# Minibinder mutations against a bacterial DUF4268 domain-containing protein

The starting design was an 89-residue minibinder that sat against a bacterial DUF4268 domain-containing protein through its first and third helices and a loop. All structures and outcomes described here are model predictions, plausible but untested by experiment.

Target sequence: MKKEVIYYSGGSMGFPNSVELLENNKGKILEEGSELIVDLKEHKILHFWDRMNELQVWKWKKNYTNPVEMTDGYDWELKLRDRNGRAKYCTGYESYPNNYNEFIKELNNLFGSEIKDEKFEL

Starting design: QQQQLKQQILQQLEALNSFINNNDEDDVEDLDFEDEEYYNKNGKGPKKPKKKKKKAKKAIKAVGTQVFRELLKEYDKLDQAEEKQAQQQ

Structure prediction before any mutation:
Amino acid sequence: MKKEVIYYSGGSMGFPNSVELLENNKGKILEEGSELIVDLKEHKILHFWDRMNELQVWKWKKNYTNPVEMTDGYDWELKLRDRNGRAKYCTGYESYPNNYNEFIKELNNLFGSEIKDEKFEL
Amino acid sequence: QQQQLKQQILQQLEALNSFINNNDEDDVEDLDFEDEEYYNKNGKGPKKPKKKKKKAKKAIKAVGTQVFRELLKEYDKLDQAEEKQAQQQ
């Protein structure tokens, strides 16, 4: 059985914010150059996967590319594998799926992080 | 006693999550890799004809999802009550 994966990274100007599921229900949060390890609750991980189904993240495109290059352009990367092996890999540059902000809220709910989504509401 | 209840609910949540998200090949999009290079390129592995039973399976999974979400609510209530009692110590 392939390993459960939750990984997201996003940022501009070389300051990425990221969250990552680790072993033993630990989570790693990287924000503004600071790393924090947190304990994740098992039922919230299960809730996260239910929310991914509801948001249909599994149907997202592999790439969301804005052809207009921006000096402070925002790059993001997503890797998911649920407990049954269903996987999703997405990258983006200044382009986002319609429900991206809802997805970011669910990441923050799981990890207790504060990844910003307001900069990218376009 | 309450911890035994939480453990039982969590076991049910794990079982329901596995059941609800048990993917047949028809639901997997563009990331269904077969990394075993010695196997699937030469002789196409057995392909399962499963398409005709999807309707009944979808209805059963919808009921399971509803039960799963209700159990999540109950677990979260028990967990929050425990945390509040610990903070009052």

Binder helix 3 lay along the target's Lys41 to Glu54, a mostly helical stretch. Helix 1 met the same stretch and reached the target's Asn84 and Arg86, while the following loop touched a target strand at Arg86 to Tyr89. Each trial was compared with the working design, the best design up to that point.

## Trial 1: E82D

E82D was predicted to be harmless. Neither glutamate nor the shorter aspartate made a lasting target contact from this helix 3 position. The starting design remained the working design.

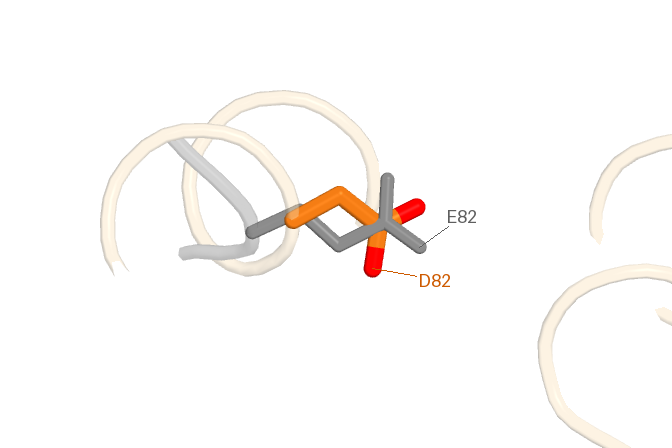
E82D, with no target residue near enough to draw; close-ups show old side chains in gray, new ones in orange and target residues in blue. Only one of the repeated predictions is pictured each time, with dashes for its possible hydrogen bonds; a bond that most other predictions lack is treated as absent in the text.

## Trial 2: D76G

Predicted binding was far weaker with D76G, which was dropped. The binder's Asp76, on helix 3, had hydrogen-bonded to the target's His43, and the mutant could not be placed reliably. Glycine cannot make that side-chain bond and tends to destabilize helices, so either effect may have contributed.

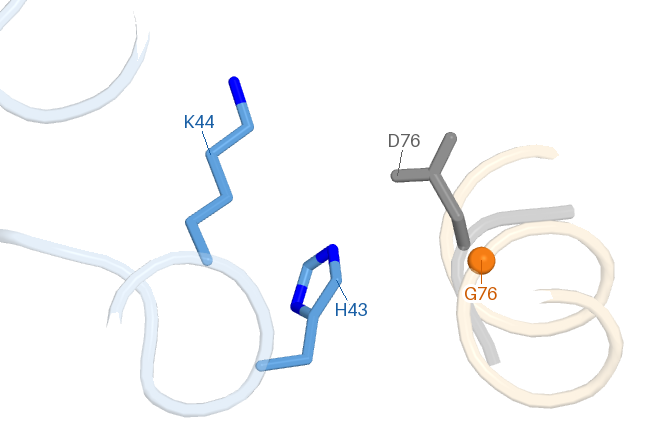
D76G beside the target's His43 and Lys44.

## Trial 3: L10R/E29Y/R69Q/E83D

This combination was computed to be highly unfavorable and was discarded. Binder Leu10 had packed against target Glu42, Arg69 had formed salt bridges with target Asp50 and Glu54, and Glu83 had paired with target Lys41. Glu29, in the loop, had no stable contact. Glutamine removed a complementary charge and aspartate shortened another, but with no dependable pose, the loss could not be traced to one mutation.

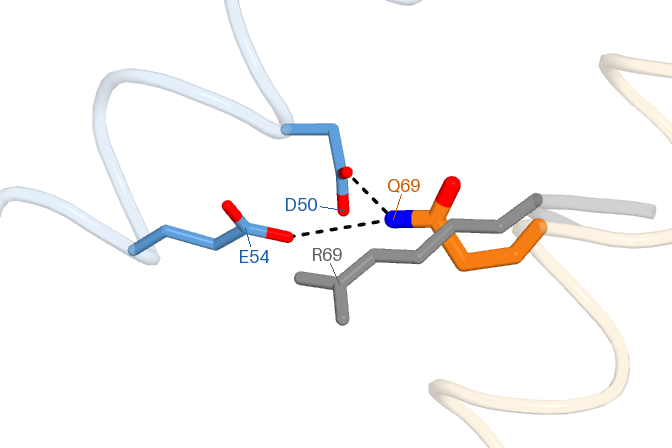
R69Q with the target's Asp50 and Glu54.

## Trial 4: F68T

F68T was predicted to be very harmful and was not kept. On helix 3, Phe68 had rested against the target's Leu46 and Asp50. The mutant's placement was uncertain, probably because the small, polar threonine could not cover the same surface.

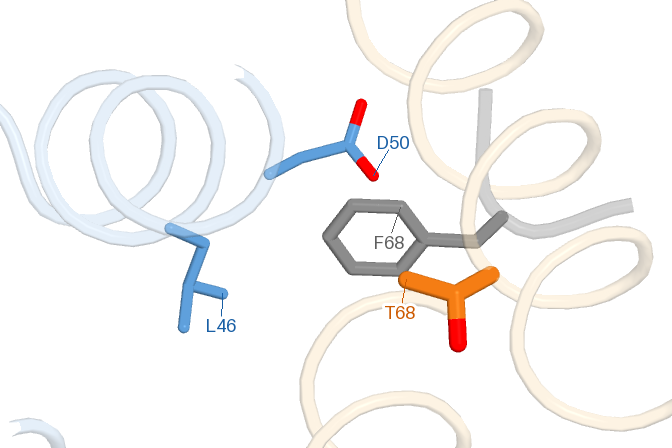
F68T next to the target's Leu46 and Asp50.

## Trial 5: L72F

L72F was predicted to be helpful and became the working design. Like leucine, the new phenylalanine on helix 3 packed against the target's His43 and His47, and its broad, flat ring may have fitted the histidines better. Elsewhere, binder Phe68 gained contact with His47, Glu14 packed against target Leu46, and Asn17 hydrogen-bonded to the Leu46 backbone.

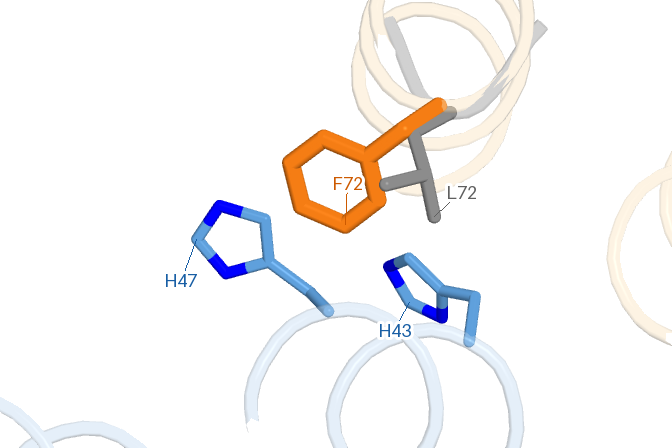
L72F with the target's His43 and His47.

## Trial 6: N21D/E37M/F72N/D76E

Together these mutations gave far weaker predicted binding and were rejected. The binder's Asn21, on helix 1, had hydrogen-bonded to target Asn53 and Arg86, and its Phe72 and Asp76 had both engaged His43. Glu37, on helix 2, had no regular partner. No credible pose emerged. Losing the aromatic ring was a plausible cause, though the altered hydrogen-bonding residues could also have mattered.

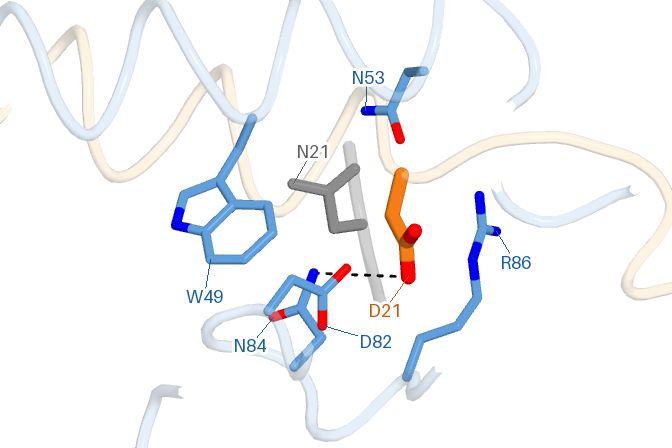
N21D among the target's Trp49, Asn53, Asp82, Asn84 and Arg86.

## Trial 7: Q2V/D24N/D27E/L31W

This set was computed to be favorable, and all four mutations entered the working design. In the binder's loop, Asn24 packed against the target's Arg86 and Glu27 formed a salt bridge with it, where neither aspartate had held a contact. Position 2 remained without a partner.

Trp31 gave up leucine's packing against target Ala87, Lys88 and Tyr89 and its backbone hydrogen bond to Arg81. Binder Asn17 also lost its bond to the Leu46 backbone. The loop seemed to have shifted its hold toward Arg86, but no single mutation could be credited.

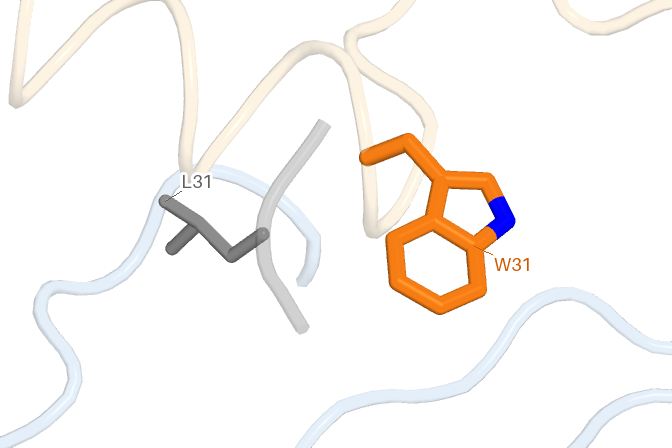
L31W, with the old binder laid onto the new pose and no target residue near enough to draw.

## Trial 8: L13A/N17Q/F33N/E37F

These mutations were predicted to be severely harmful and were dropped. On binder helix 1, Leu13 had grazed the target's His43 and Leu46, and Asn17 had packed against Leu46. The loop's Phe33 had touched target Lys88, while Glu37 had no persistent contact. The model could not settle on a pose. Disturbed packing around Leu46 was one possible reason, though neither helix 1 mutation was tested alone.

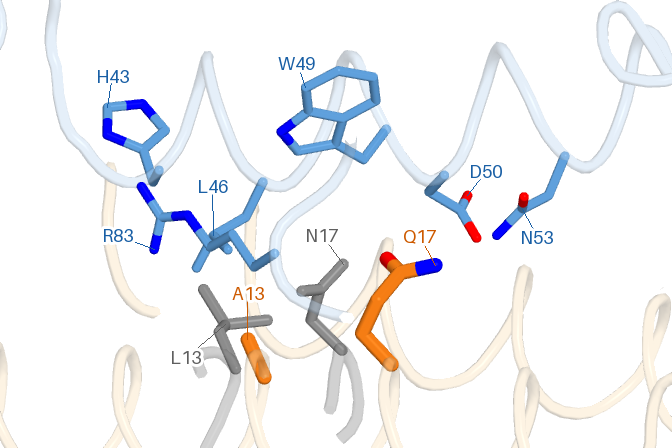
N17Q and L13A near the target's His43, Leu46, Trp49, Asp50, Asn53 and Arg83.

## Trial 9: N21L

With N21L, predicted binding was weaker, so Asn21 stayed. Leucine packed against the target's Asp82, Arg83 and Asn84 but could not reproduce the amide's hydrogen bonds to Asn53 and Arg86. Binder Glu27 also lost its salt bridge with Arg86. New contacts from binder Asp32 to target Ala87 and from Asp35 to target Lys2 apparently did not compensate.

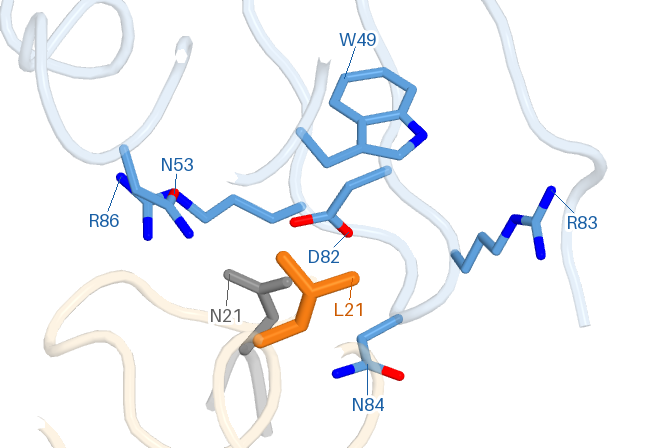
N21L among the target's Trp49, Asn53, Asp82, Arg83, Asn84 and Arg86.

## Trial 10: E27S

E27S was computed to be about neutral, and the working design stood. Serine touched the target's Arg86 without forming a salt bridge, and binder Trp31 picked up contact with target Lys79. The charge pair from this loop position therefore seemed dispensable.

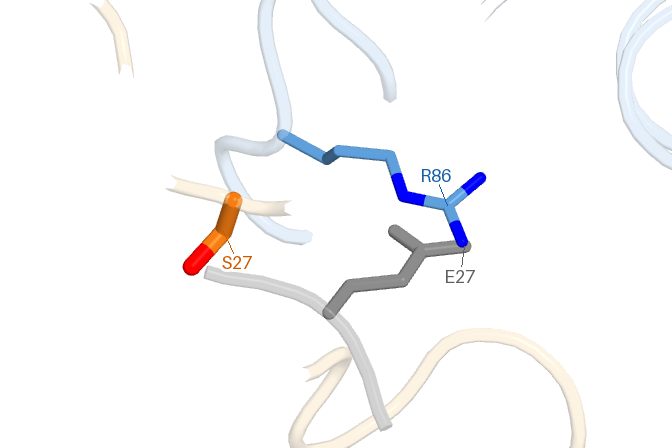
E27S by the target's Arg86, with the old binder laid onto the new pose.

## Trial 11: F33L

F33L left predicted binding essentially unchanged and was not adopted. Leucine lost the contact that Phe33 had made with the target's Lys88, suggesting that this loop contact contributed little.

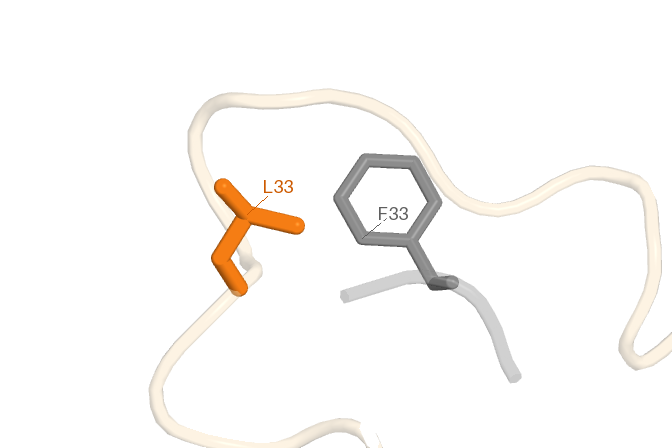
F33L, with the old binder laid onto the new pose and no target residue within drawing range.

## Trial 12: E27W

E27W was predicted to be harmless, but Glu27 was retained. Tryptophan only brushed the target's Arg86, in place of the salt bridge. As with serine, removing the charge had little apparent cost.

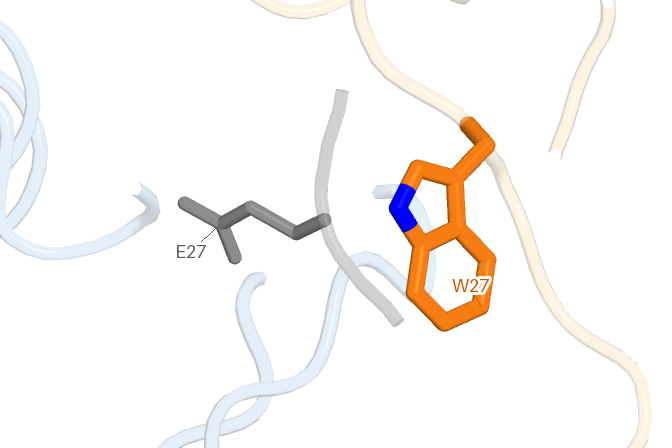
E27W, with the old binder laid onto the new pose and no target residue close enough to show.

## Trial 13: L10H

L10H was computed to be strongly unfavorable and was rejected. Leu10, on helix 1, had packed against the target's Glu42 and His43, and the histidine variant had no trustworthy pose. Although those neighbors are polar, their carbon-rich surfaces may have suited a nonpolar side chain better.

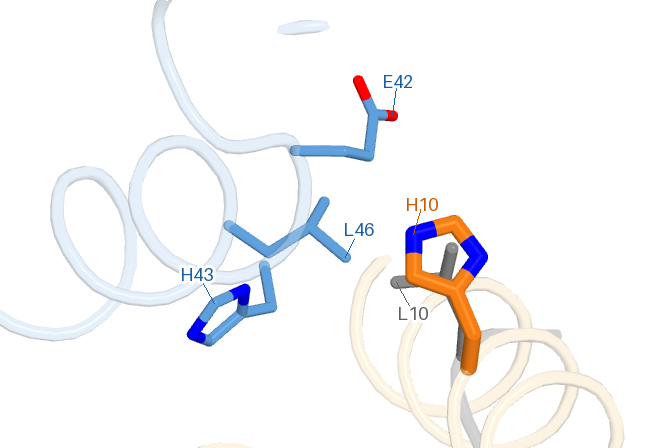
L10H facing the target's Glu42, His43 and Leu46.

## Trial 14: D79Y

Predicted binding became much weaker with D79Y, so Asp79 was kept. From helix 3, it had formed a salt bridge with the target's Lys41 and packed against Lys41 and His43. The mutant's position was unresolved. Tyrosine removed the negative charge and may also have been too bulky.

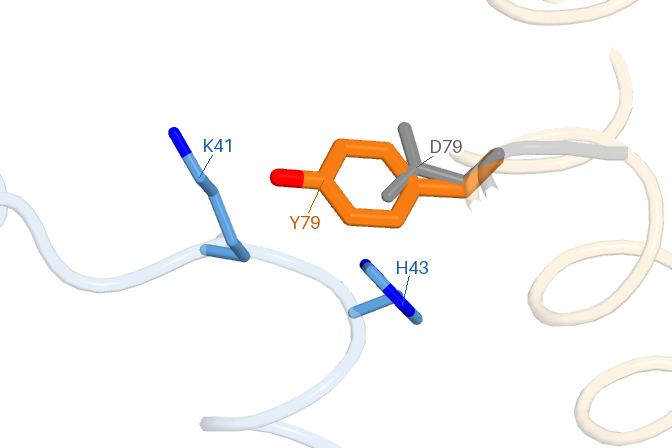
D79Y beside the target's Lys41 and His43.

## Trial 15: L10E

L10E was predicted to be very harmful and was discarded. No reliable pose remained once leucine's packing against target Glu42 and His43 was removed. Repulsion from Glu42 may have contributed, but histidine had also fared badly, as had arginine in a combination. Loss of nonpolar packing was the explanation that best fitted all three.

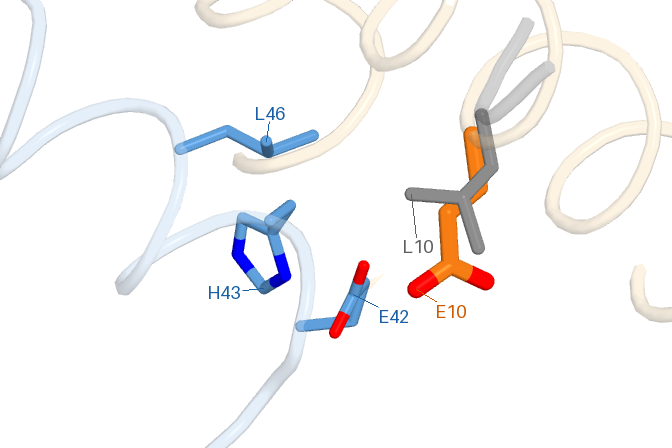
L10E facing the target's Glu42, His43 and Leu46.

## Trial 16: E37K

Reversing the charge with E37K made little difference to predicted binding, and the working design stood. Neither residue engaged the target from helix 2. Binder Trp31 gained contact with target Ala87, without evident benefit.

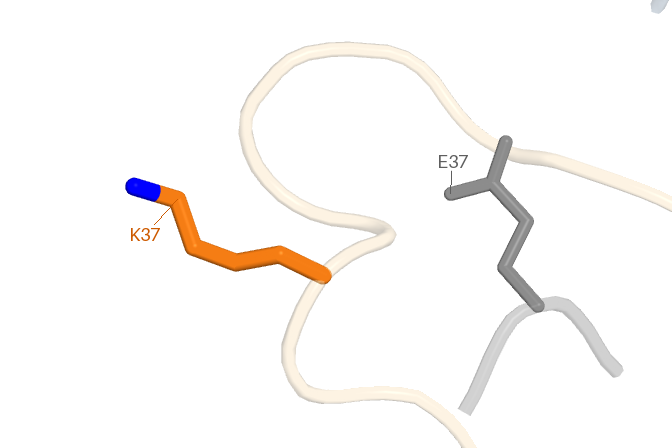
E37K, with the old binder laid onto the new pose and no target residue near enough to draw.

## Trial 17: E14R

E14R gave stronger predicted binding and joined the working design. On helix 1, Glu14 had packed against the target's Leu46 but sat close to the similarly charged Glu42. Arginine formed a salt bridge with Glu42 instead. Turning repulsion into attraction probably outweighed both the lost packing and the new proximity to the target's positive Arg83.

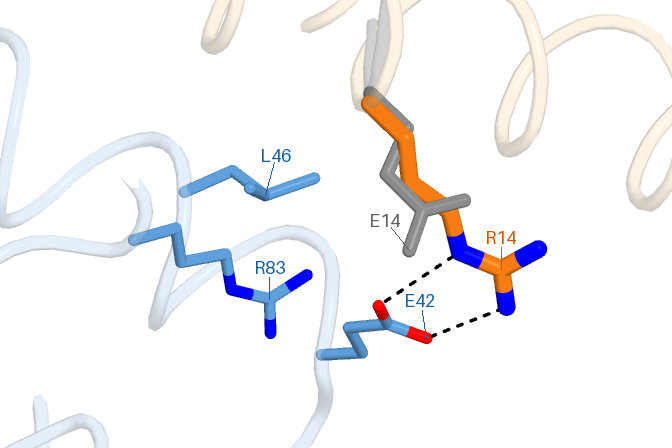
E14R with the target's Glu42, Leu46 and Arg83.

## Trial 18: F33I

F33I was computed to be roughly neutral and was not carried forward. By now, Phe33 packed against the target's Val5 and Lys79, whereas isoleucine held no contact. The ring's shifting partners and easy replacement suggested a loosely attached loop.

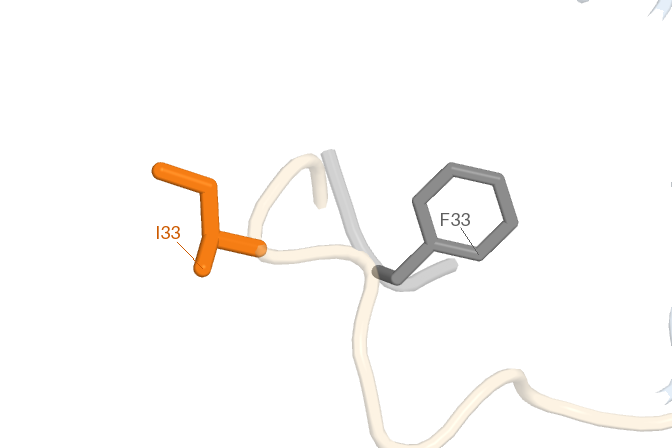
F33I, with the old binder laid onto the new pose and no target residue close enough to show.

## Trial 19: D32E

D32E was predicted to be harmless, and the working design stayed as it was. The longer glutamate lost the salt bridge between the loop's Asp32 and the target's Lys2. That pair was probably peripheral.

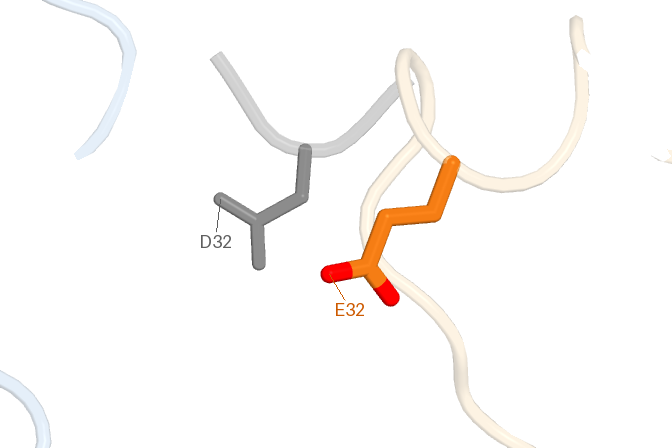
D32E, with the old binder laid onto the new pose and no target residue within drawing range.

## Final design

The best design overall came from trial 17 and carried Q2V/E14R/D24N/D27E/L31W/L72F. Its predicted binding was far stronger than the starting design's, and its interface was modelled with confidence.

Final sequence: QVQQLKQQILQQLRALNSFINNNNEDEVEDWDFEDEEYYNKNGKGPKKPKKKKKKAKKAIKAVGTQVFRELFKEYDKLDQAEEKQAQQQ

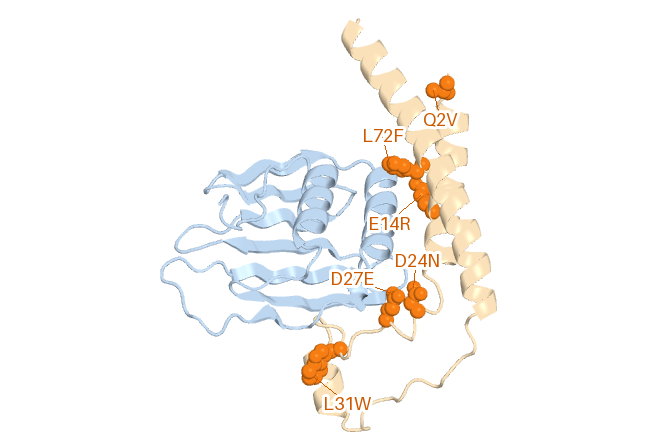
The final complex, with the target in pale blue, the binder in pale orange and side chains that differ from the start as orange spheres.

## What the predictions favored

Binder helices 1 and 3 appeared to carry the interface. The predictions favored nonpolar packing on the target's helix: leucine at binder position 10 against Glu42 and His43, and phenylalanines at 68 and 72 against His43, Leu46 and His47.

Around that packing, they favored matched polar partners: the binder's Arg14 opposite Glu42, Asn21 bonding to Asn53 and Arg86, Asp76 bonding to His43, and Asp79 pairing with Lys41. Binder Arg69 and Glu83 also met opposite charges, but were never tested singly. The loop improved with a group of mutations, yet tolerated single changes at 27, 32 and 33, as did the helices at 37 and 82.

The predictions argued against polar or charged residues at binder position 10, a small polar residue at 68, a negative charge at 14, and the loss of hydrogen-bonding or charged partners at 21, 76 and 79.